The target is the heavy metal translocating P-type ATPase metal-binding domain-containing protein from Undibacterium.

Target sequence: MHGFLITMISALSYLISRLPLPSAEKKSVVCFHCGERSRPSQTLYIQFNHAQQAVCCHGCLAILQAVEKNQMTADYLRARDELNPS

Starting nanobody, numbered sequentially along the chain: QVQLVESGGGLVQPGGSLRLSCAASGFAVSRYTMAWFRQAPGKEREGVSWLLPIGDVTTYVDSVKDRFTISRHNANNTVYLQMNMLKPEDTAIYYCAAIKLGINPTLPSRAEYWGQGTQVTVSS

Here is the predicted structure of the unmutated complex.
Amino acid sequence: MHGFLITMISALSYLISRLPLPSAEKKSVVCFHCGERSRPSQTLYIQFNHAQQAVCCHGCLAILQAVEKNQMTADYLRARDELNPS
Amino acid sequence: QVQLVESGGGLVQPGGSLRLSCAASGFAVSRYTMAWFRQAPGKEREGVSWLLPIGDVTTYVDSVKDRFTISRHNANNTVYLQMNMLKPEDTAIYYCAAIKLGINPTLPSRAEYWGQGTQVTVSS
Repeated sequence: MHGFLITMISALSYLISRLPLPSAEKKSVVCFHCGERSRPSQTLYIQFNHAQQAVCCHGCLAILQAVEKNQMTADYLRARDELNPS
Repeated sequence: QVQLVESGGGLVQPGGSLRLSCAASGFAVSRYTMAWFRQAPGKEREGVSWLLPIGDVTTYVDSVKDRFTISRHNANNTVYLQMNMLKPEDTAIYYCAAIKLGINPTLPSRAEYWGQGTQVTVSS
């Protein structure tokens, strides 16, 4: 029984390990503003603080756009880290 | 205890103006993203304007952009919404909300504090 069960588990593990690794990365993207996850097909992107950043929705996008437009990216990053107790 | 109290709603003709106030107690409005949401009859509550706790950065939904202005007066711990060129579709209950920075600002369930709302009716 143990040898048969181990063999079946090993076969499943082998099959799972052959799945494309990119599919796990496709399942969720972390929002730069709020930390919530979104599927890649729903994810929006913005150039923020000299880098492309992912956001989960148009609301978080609008926040980052406003921060960039007002040249407040450094202040945003400091404040986000300091004002994030929950 | 924390409290948000909205005032300034009422009946106004199309093209008119109103200024809403949101008086806060129990926390500093300067430390939160302060927001106005509205809910029309039979519709979901939707955010319309946001004022970040950094540099008084503001953003608006497209439907109210250039007509509404959110502002803050820290000395009296009050947030305002100046509403100009009002349209019948602006008719709703308007709610003040406080949202921690780094939280999705569009989700009503994520706001930490809410006011009770003030009615705005735009009708001829």

All structures and binding effects here are predicted rather than measured, so they may be mistaken.

## Round 1: N104Y

N104, in the binder's CDR3 loop, rests against target C34 and C60. Is complex formation predicted to be favoured or disfavoured by N104Y?

Result: Strongly disfavoured, so the starting design remains the current lead. No reliable binding arrangement emerges, perhaps because the tyrosine ring is too bulky to fit beside the cysteines.

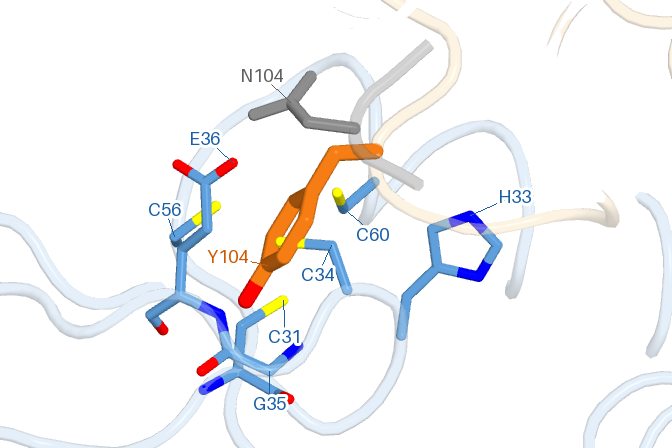
N104Y overlaid on the earlier pose, with the old side chain gray, the new one orange and target residues, including C34 and C60, blue. Only one of the repeated predictions is pictured each time, with dashes for its possible hydrogen bonds; some don't hold up in repeat predictions, and the text doesn't count them.

## Round 2: K100R, L101F, G102P

In CDR3, K100 has no lasting target contact, L101 lies against target Y76, A79 and R80, and G102 grazes target H33 and C34. Would adopting K100R, L101F and G102P improve predicted binding?

Result: No, a large setback. R100 stays unengaged, F101 meets target H33, Y76, A79 and L83, and P102 meets target H33, R80 and N84. The backbone hydrogen bond to H33 passes from binder I103 to P102. The loop may sit less favourably, but no single mutation can be blamed.

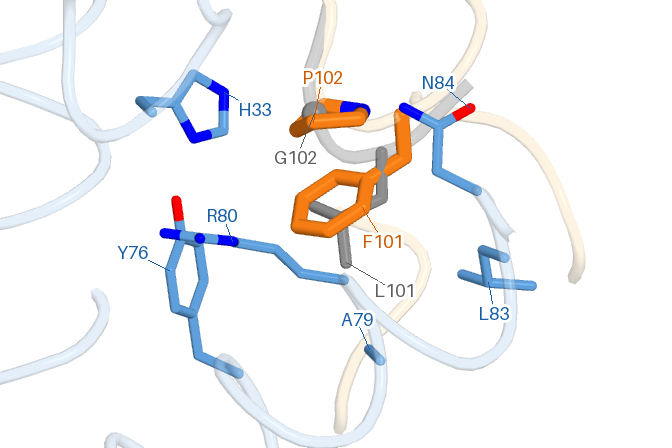
L101F and G102P with target H33, Y76, A79, R80, L83 and N84.

## Round 3: I103K

I103 in CDR3 hydrogen-bonds to target H33 through its backbone. With I103K, is the binder predicted to hold the target any differently?

Result: Yes, it holds on better in the model and becomes the current lead. K103 keeps the same backbone bond, so the contacts do not explain the gain. A polar side chain may simply suit this spot better than isoleucine.

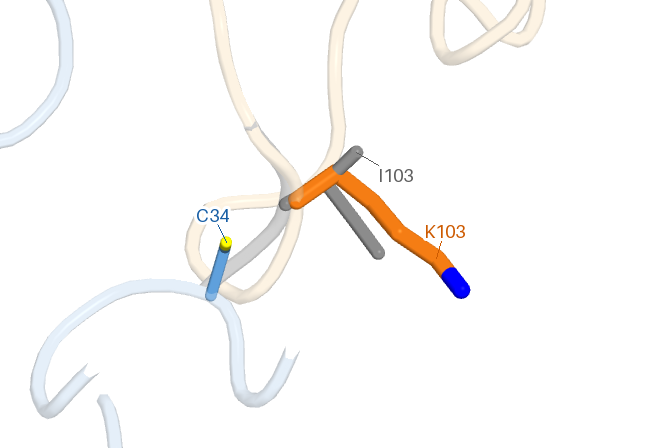
I103K beside target C34.

## Round 4: L107Q

L107 in CDR3 only brushes target E36. What would you expect from L107Q?

Result: Expect stronger binding, and L107Q is carried forward. Q107 has no persistent target contact. Relative to the previous lead, binder P53, L101 and P105 gain contact with target L83, R80 and G59 respectively, while binder T106 loses its packing against G59. Any benefit may be indirect.

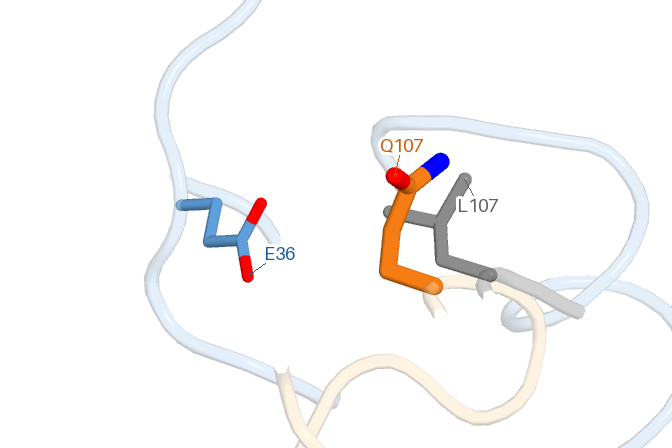
L107Q near target E36.

## Round 5: T59V, K103R, T106V

Binder T59, in CDR2, skims target A62, I63 and A66. In CDR3, K103 bonds through its backbone to target H33, and T106 lightly touches target C57 and G59. Could T59V, K103R and T106V cost the binder some of its grip?

Result: No, the predicted grip tightens, and all three join the current lead. V59 settles against target A62 and I63, V106 meets target G59, and R103 keeps the backbone bond, although binder P53 leaves target L83. Replacing threonine's hydroxyl with a methyl plausibly suits this nonpolar helix face, but the credit cannot be divided among the mutations.

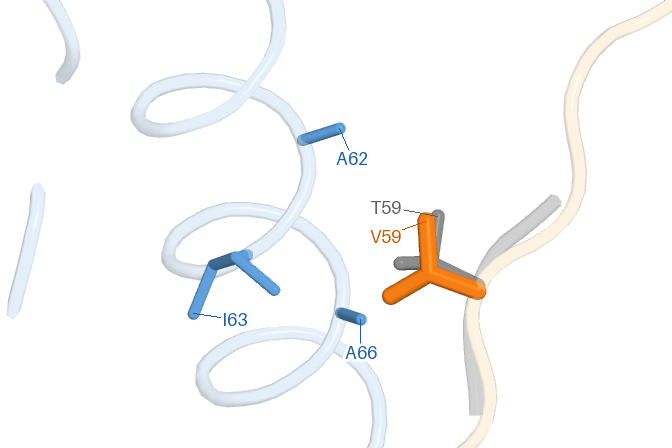
T59V with target A62, I63 and A66.

## Round 6: V57L

V57 in CDR2 sits against target A66, N70 and M72. Does V57L favour or disfavour the modelled complex?

Result: Neither, and the current lead keeps valine. L57 trades target A66 for V67, while packing is lost between binder I54 and target M72 and between binder V106 and target G59. The larger side chain seems to redistribute contact without net benefit.

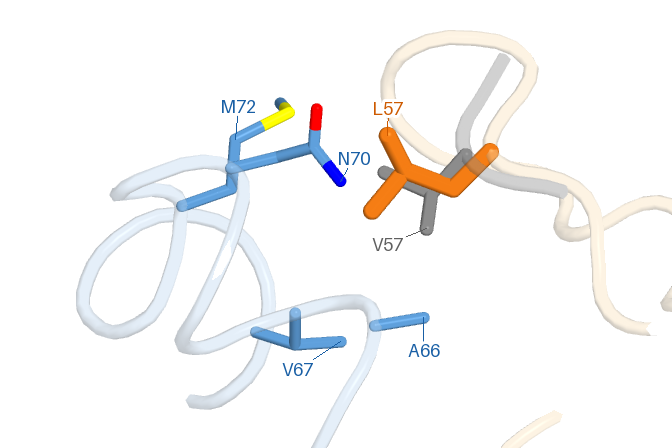
V57L among target A66, V67, N70 and M72.

## Round 7: Q107R

Binder Q107 now makes marginal contact with target E36. Would swapping the current lead for the Q107R variant improve predicted binding?

Result: No, it is a lateral change, and Q107 stays. R107 lies against E36 and forms a salt bridge with it. The attraction may be offset by the cost of shedding water and restraining a flexible side chain.

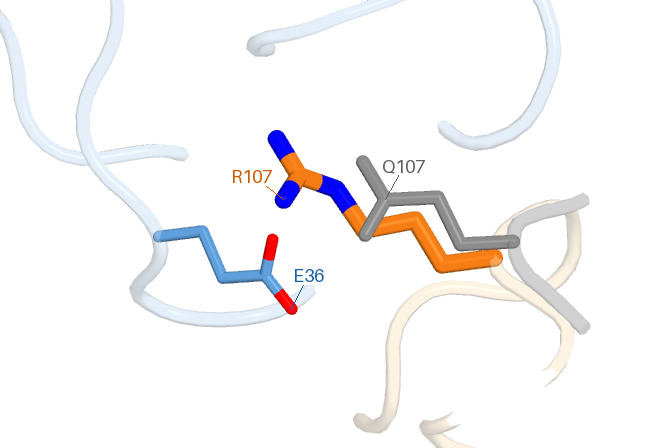
Q107R beside target E36.

## Round 8: G55S, G102T, P105E

G55 in CDR2 grazes target M72. In CDR3, the G102 backbone hydrogen-bonds to target N84, and P105 nestles against target G59, C60 and I63. Do G55S, G102T and P105E change the binder's hold?

Result: Yes, its predicted hold is far weaker, and the variant is dropped. The model finds no dependable pose from which to read contacts. A charge on proline's largely nonpolar patch could be costly, as could adding a side chain at either glycine.

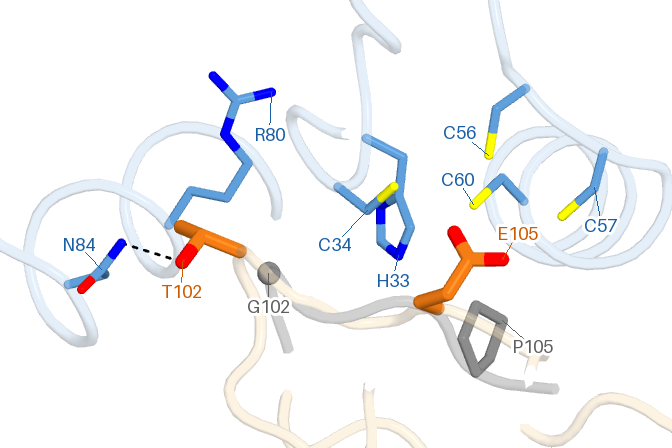
G102T and P105E with target residues including H33, C60 and N84.

## Round 9: V59P, P105D, R110P

Binder V59 touches target A62 and I63, binder P105 covers target G59, C60 and I63, and R110 in CDR3 forms a salt bridge with target E36. What would you expect from V59P, P105D and R110P together?

Result: Expect much weaker binding, so the current lead stands. The binder adopts a different pose, with P59 against target A66, V67, N70 and M72, and neither D105 nor P110 steadily engaged. Losing both the proline packing and the salt bridge probably unseats CDR3, though the effects are not separable.

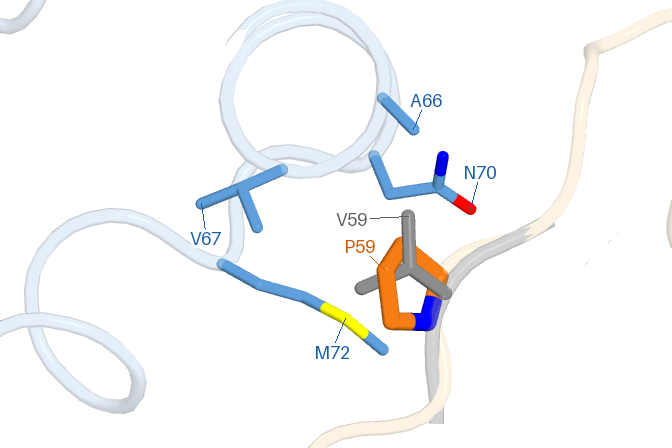
V59P with target A66, V67, N70 and M72, the old binder overlaid on the new pose.

## Round 10: V106F

V106 in CDR3 rests on target G59. Could V106F cost the binder some grip?

Result: Yes, the predicted grip loosens sharply, and valine stays. F106 reaches target G59 and I63, and binder N104 gains target C60. However, binder P105 loses target G59, and binder I54 loses target M72 and D75. The ring may act as a wedge, making local contact while lifting other residues away.

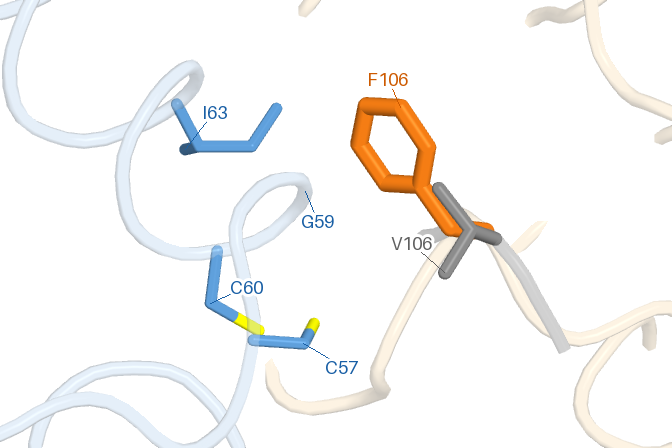
V106F with target C57, G59, C60 and I63.

## Round 11: G102P

The backbone of binder G102 hydrogen-bonds to target N84. Is complex formation favoured or disfavoured by G102P alone?

Result: Neither; predicted binding is about the same, and glycine is retained. P102 gives up the bond but leans on target L83 and N84, which may compensate. This hints that proline alone did not cause the setback in round 2, although the surrounding sequence has since changed.

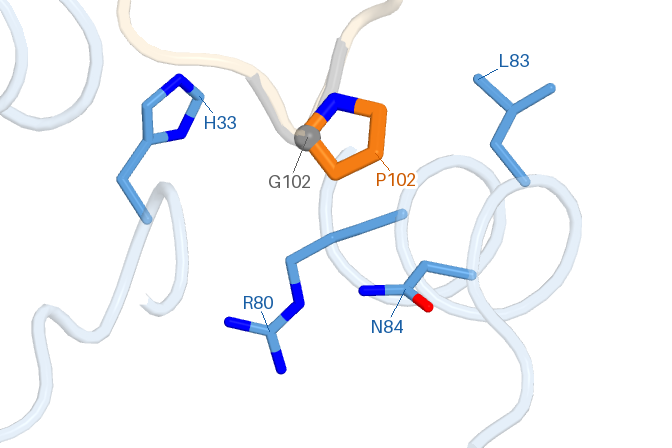
G102P with target H33, R80, L83 and N84.

## Round 12: P105Y

Binder P105 fits against target G59, C60 and I63. Would switching to P105Y improve on the current lead?

Result: No, it is a major predicted setback and is not adopted. Of those partners, Y105 retains only I63. The likely reading is that proline's compact ring fits closely and shapes the loop in a way that tyrosine cannot.

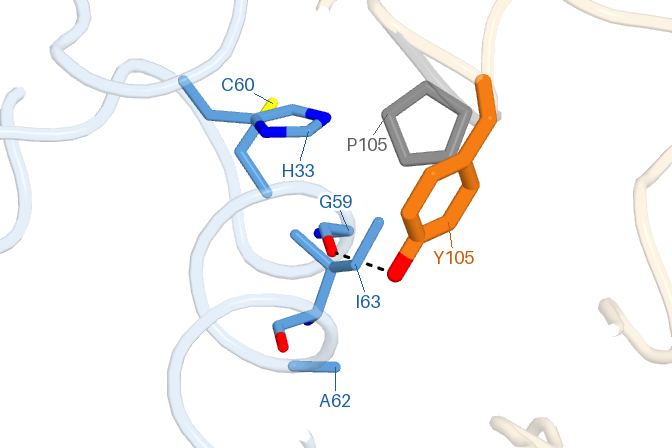
P105Y with target H33, G59, C60, A62 and I63.

## Round 13: V57L, G102M, P105G

Binder V57 contacts target A66, N70 and M72, binder G102 bonds to target N84, and binder P105 sits on target G59, C60 and I63. With V57L, G102M and P105G, does the binder hold on any differently?

Result: Yes, it loses much of its predicted hold and is set aside. The pose shifts, L57 keeps target N70 and M72, and M102 meets target F32 and R80, with backbone bonds to H33 and N84. G105 has no stable contact, and binder N104 leaves target C34. Since V57L alone is neutral, suspicion falls on the CDR3 mutations.

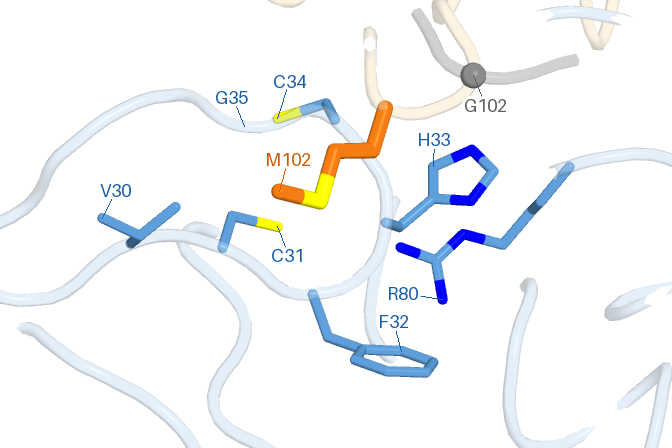
G102M with target residues including F32, H33 and R80.

## Round 14: G55V, P105N, R110N

Binder G55 brushes target M72, binder P105 lies on target G59, C60 and I63, and binder R110 pairs with target E36. What would you expect from G55V, P105N and R110N?

Result: Expect far weaker binding, leaving the current lead unchanged. No convincing pose is found. The missing proline, the lost positive charge and crowding at binder position 55 are all possible causes.

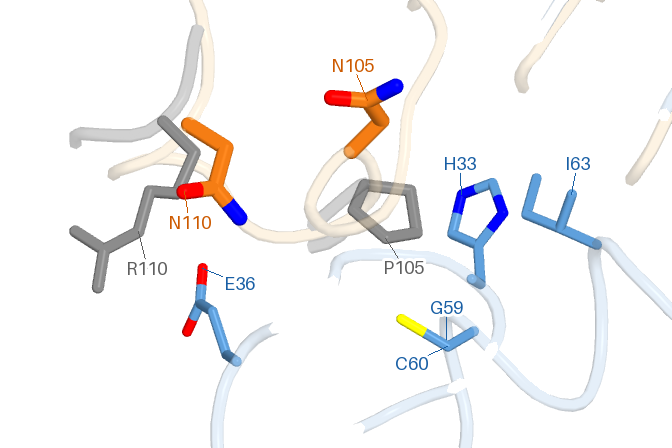
P105N and R110N overlaid on the earlier pose, with target H33, E36, G59, C60 and I63.

## Round 15: V57S, G102P, R110K

Binder V57 rests against target A66, N70 and M72, binder G102 bonds to target N84, and binder R110 bridges to target E36. Could V57S, G102P and R110K weaken the grip?

Result: Yes, the predicted grip loosens, and none is kept. S57 exchanges its packing for a hydrogen bond to N70, P102 makes only glancing contacts, and binder V106 loses target G59. K110 preserves the salt bridge, and binder Q107 adds a hydrogen bond to E36. Lost nonpolar contact is a plausible cause, but neither V57S nor R110K is tested alone.

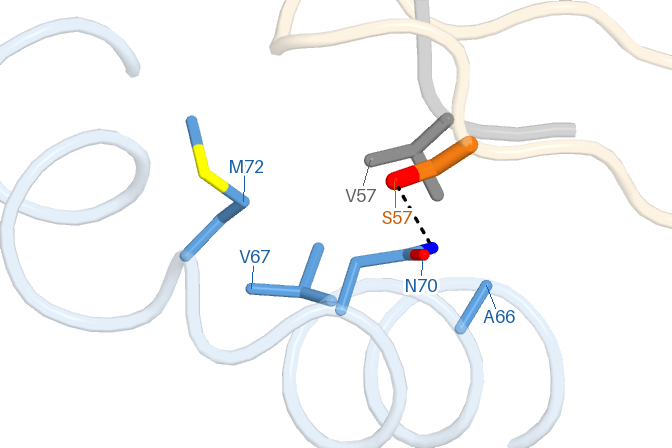
V57S among target A66, V67, N70 and M72.

## Round 16: Q107L

Binder Q107 scarcely reaches target E36. Does Q107L, which restores the starting residue, favour or disfavour the complex?

Result: Neither, by prediction, so glutamine stays. L107 also just grazes E36, and binder V106 loses its packing on target G59. Glutamine's advantage in round 4 may therefore depend on the surrounding sequence.

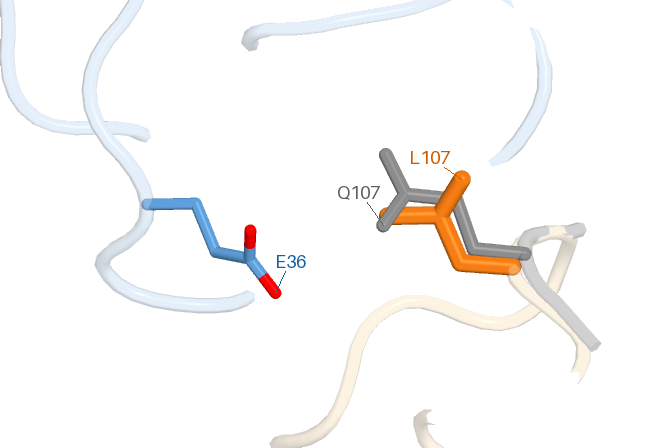
Q107L near target E36.

## Round 17: R103Q

Binder R103 hydrogen-bonds to target H33 through its backbone. Would the R103Q variant be an improvement?

Result: No, the prediction is a sideways move, and arginine stays. Q103 keeps the backbone bond, while target E36 gains packing from binder N104 and a hydrogen bond from binder Q107. Positive charge appears unnecessary here, so the gain in round 3 may reflect polarity.

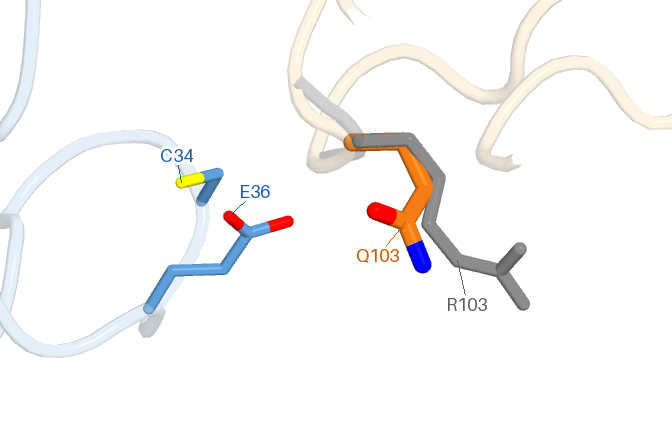
R103Q with target C34 and E36.

## What the target wants

The best design carries T59V, I103R, T106V and L107Q. It is predicted to bind far better than the start, with a confidently modelled interface.

Final sequence: QVQLVESGGGLVQPGGSLRLSCAASGFAVSRYTMAWFRQAPGKEREGVSWLLPIGDVTVYVDSVKDRFTISRHNANNTVYLQMNMLKPEDTAIYYCAAIKLGRNPVQPSRAEYWGQGTQVTVSS

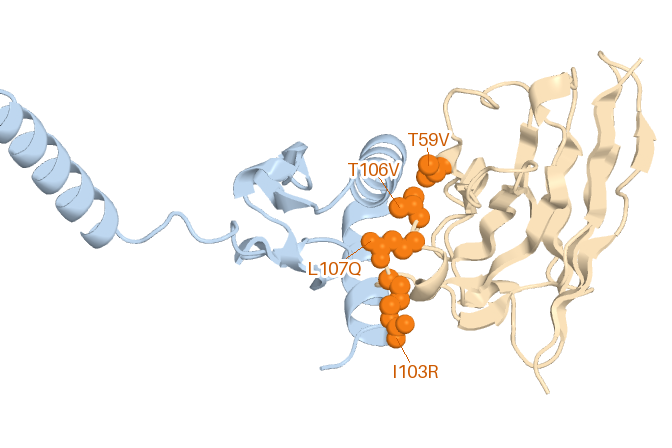
The whole final complex, with the target pale blue, the binder pale orange and side chains that differ from the start as orange spheres.

The predictions favour nonpolar side chains along the target's helices. In CDR2, L52 and V59 cover target I63, V57 meets target A66, N70 and M72, and I54 meets target M72, D75 and Y76. In CDR3, L101 lies on target Y76, A79 and L83, while compact P105 and V106 fit around target G59. Every variant that replaces P105 fares far worse, though only P105Y isolates that position.

Toward the target's loops, the predictions favour polar contacts: backbone bonds from binder G102 to target N84 and from binder R103 to target H33, a modestly sized N104 beside target C34, and a positive residue at binder position 110 for target E36. Binder position 103 accepts several polar side chains, and 107 is fairly permissive.

They argue against aromatic rings at binder positions 104 to 106 and, less certainly, against a small polar residue at 57. An extra salt bridge or a larger side chain does not by itself promise better predicted binding.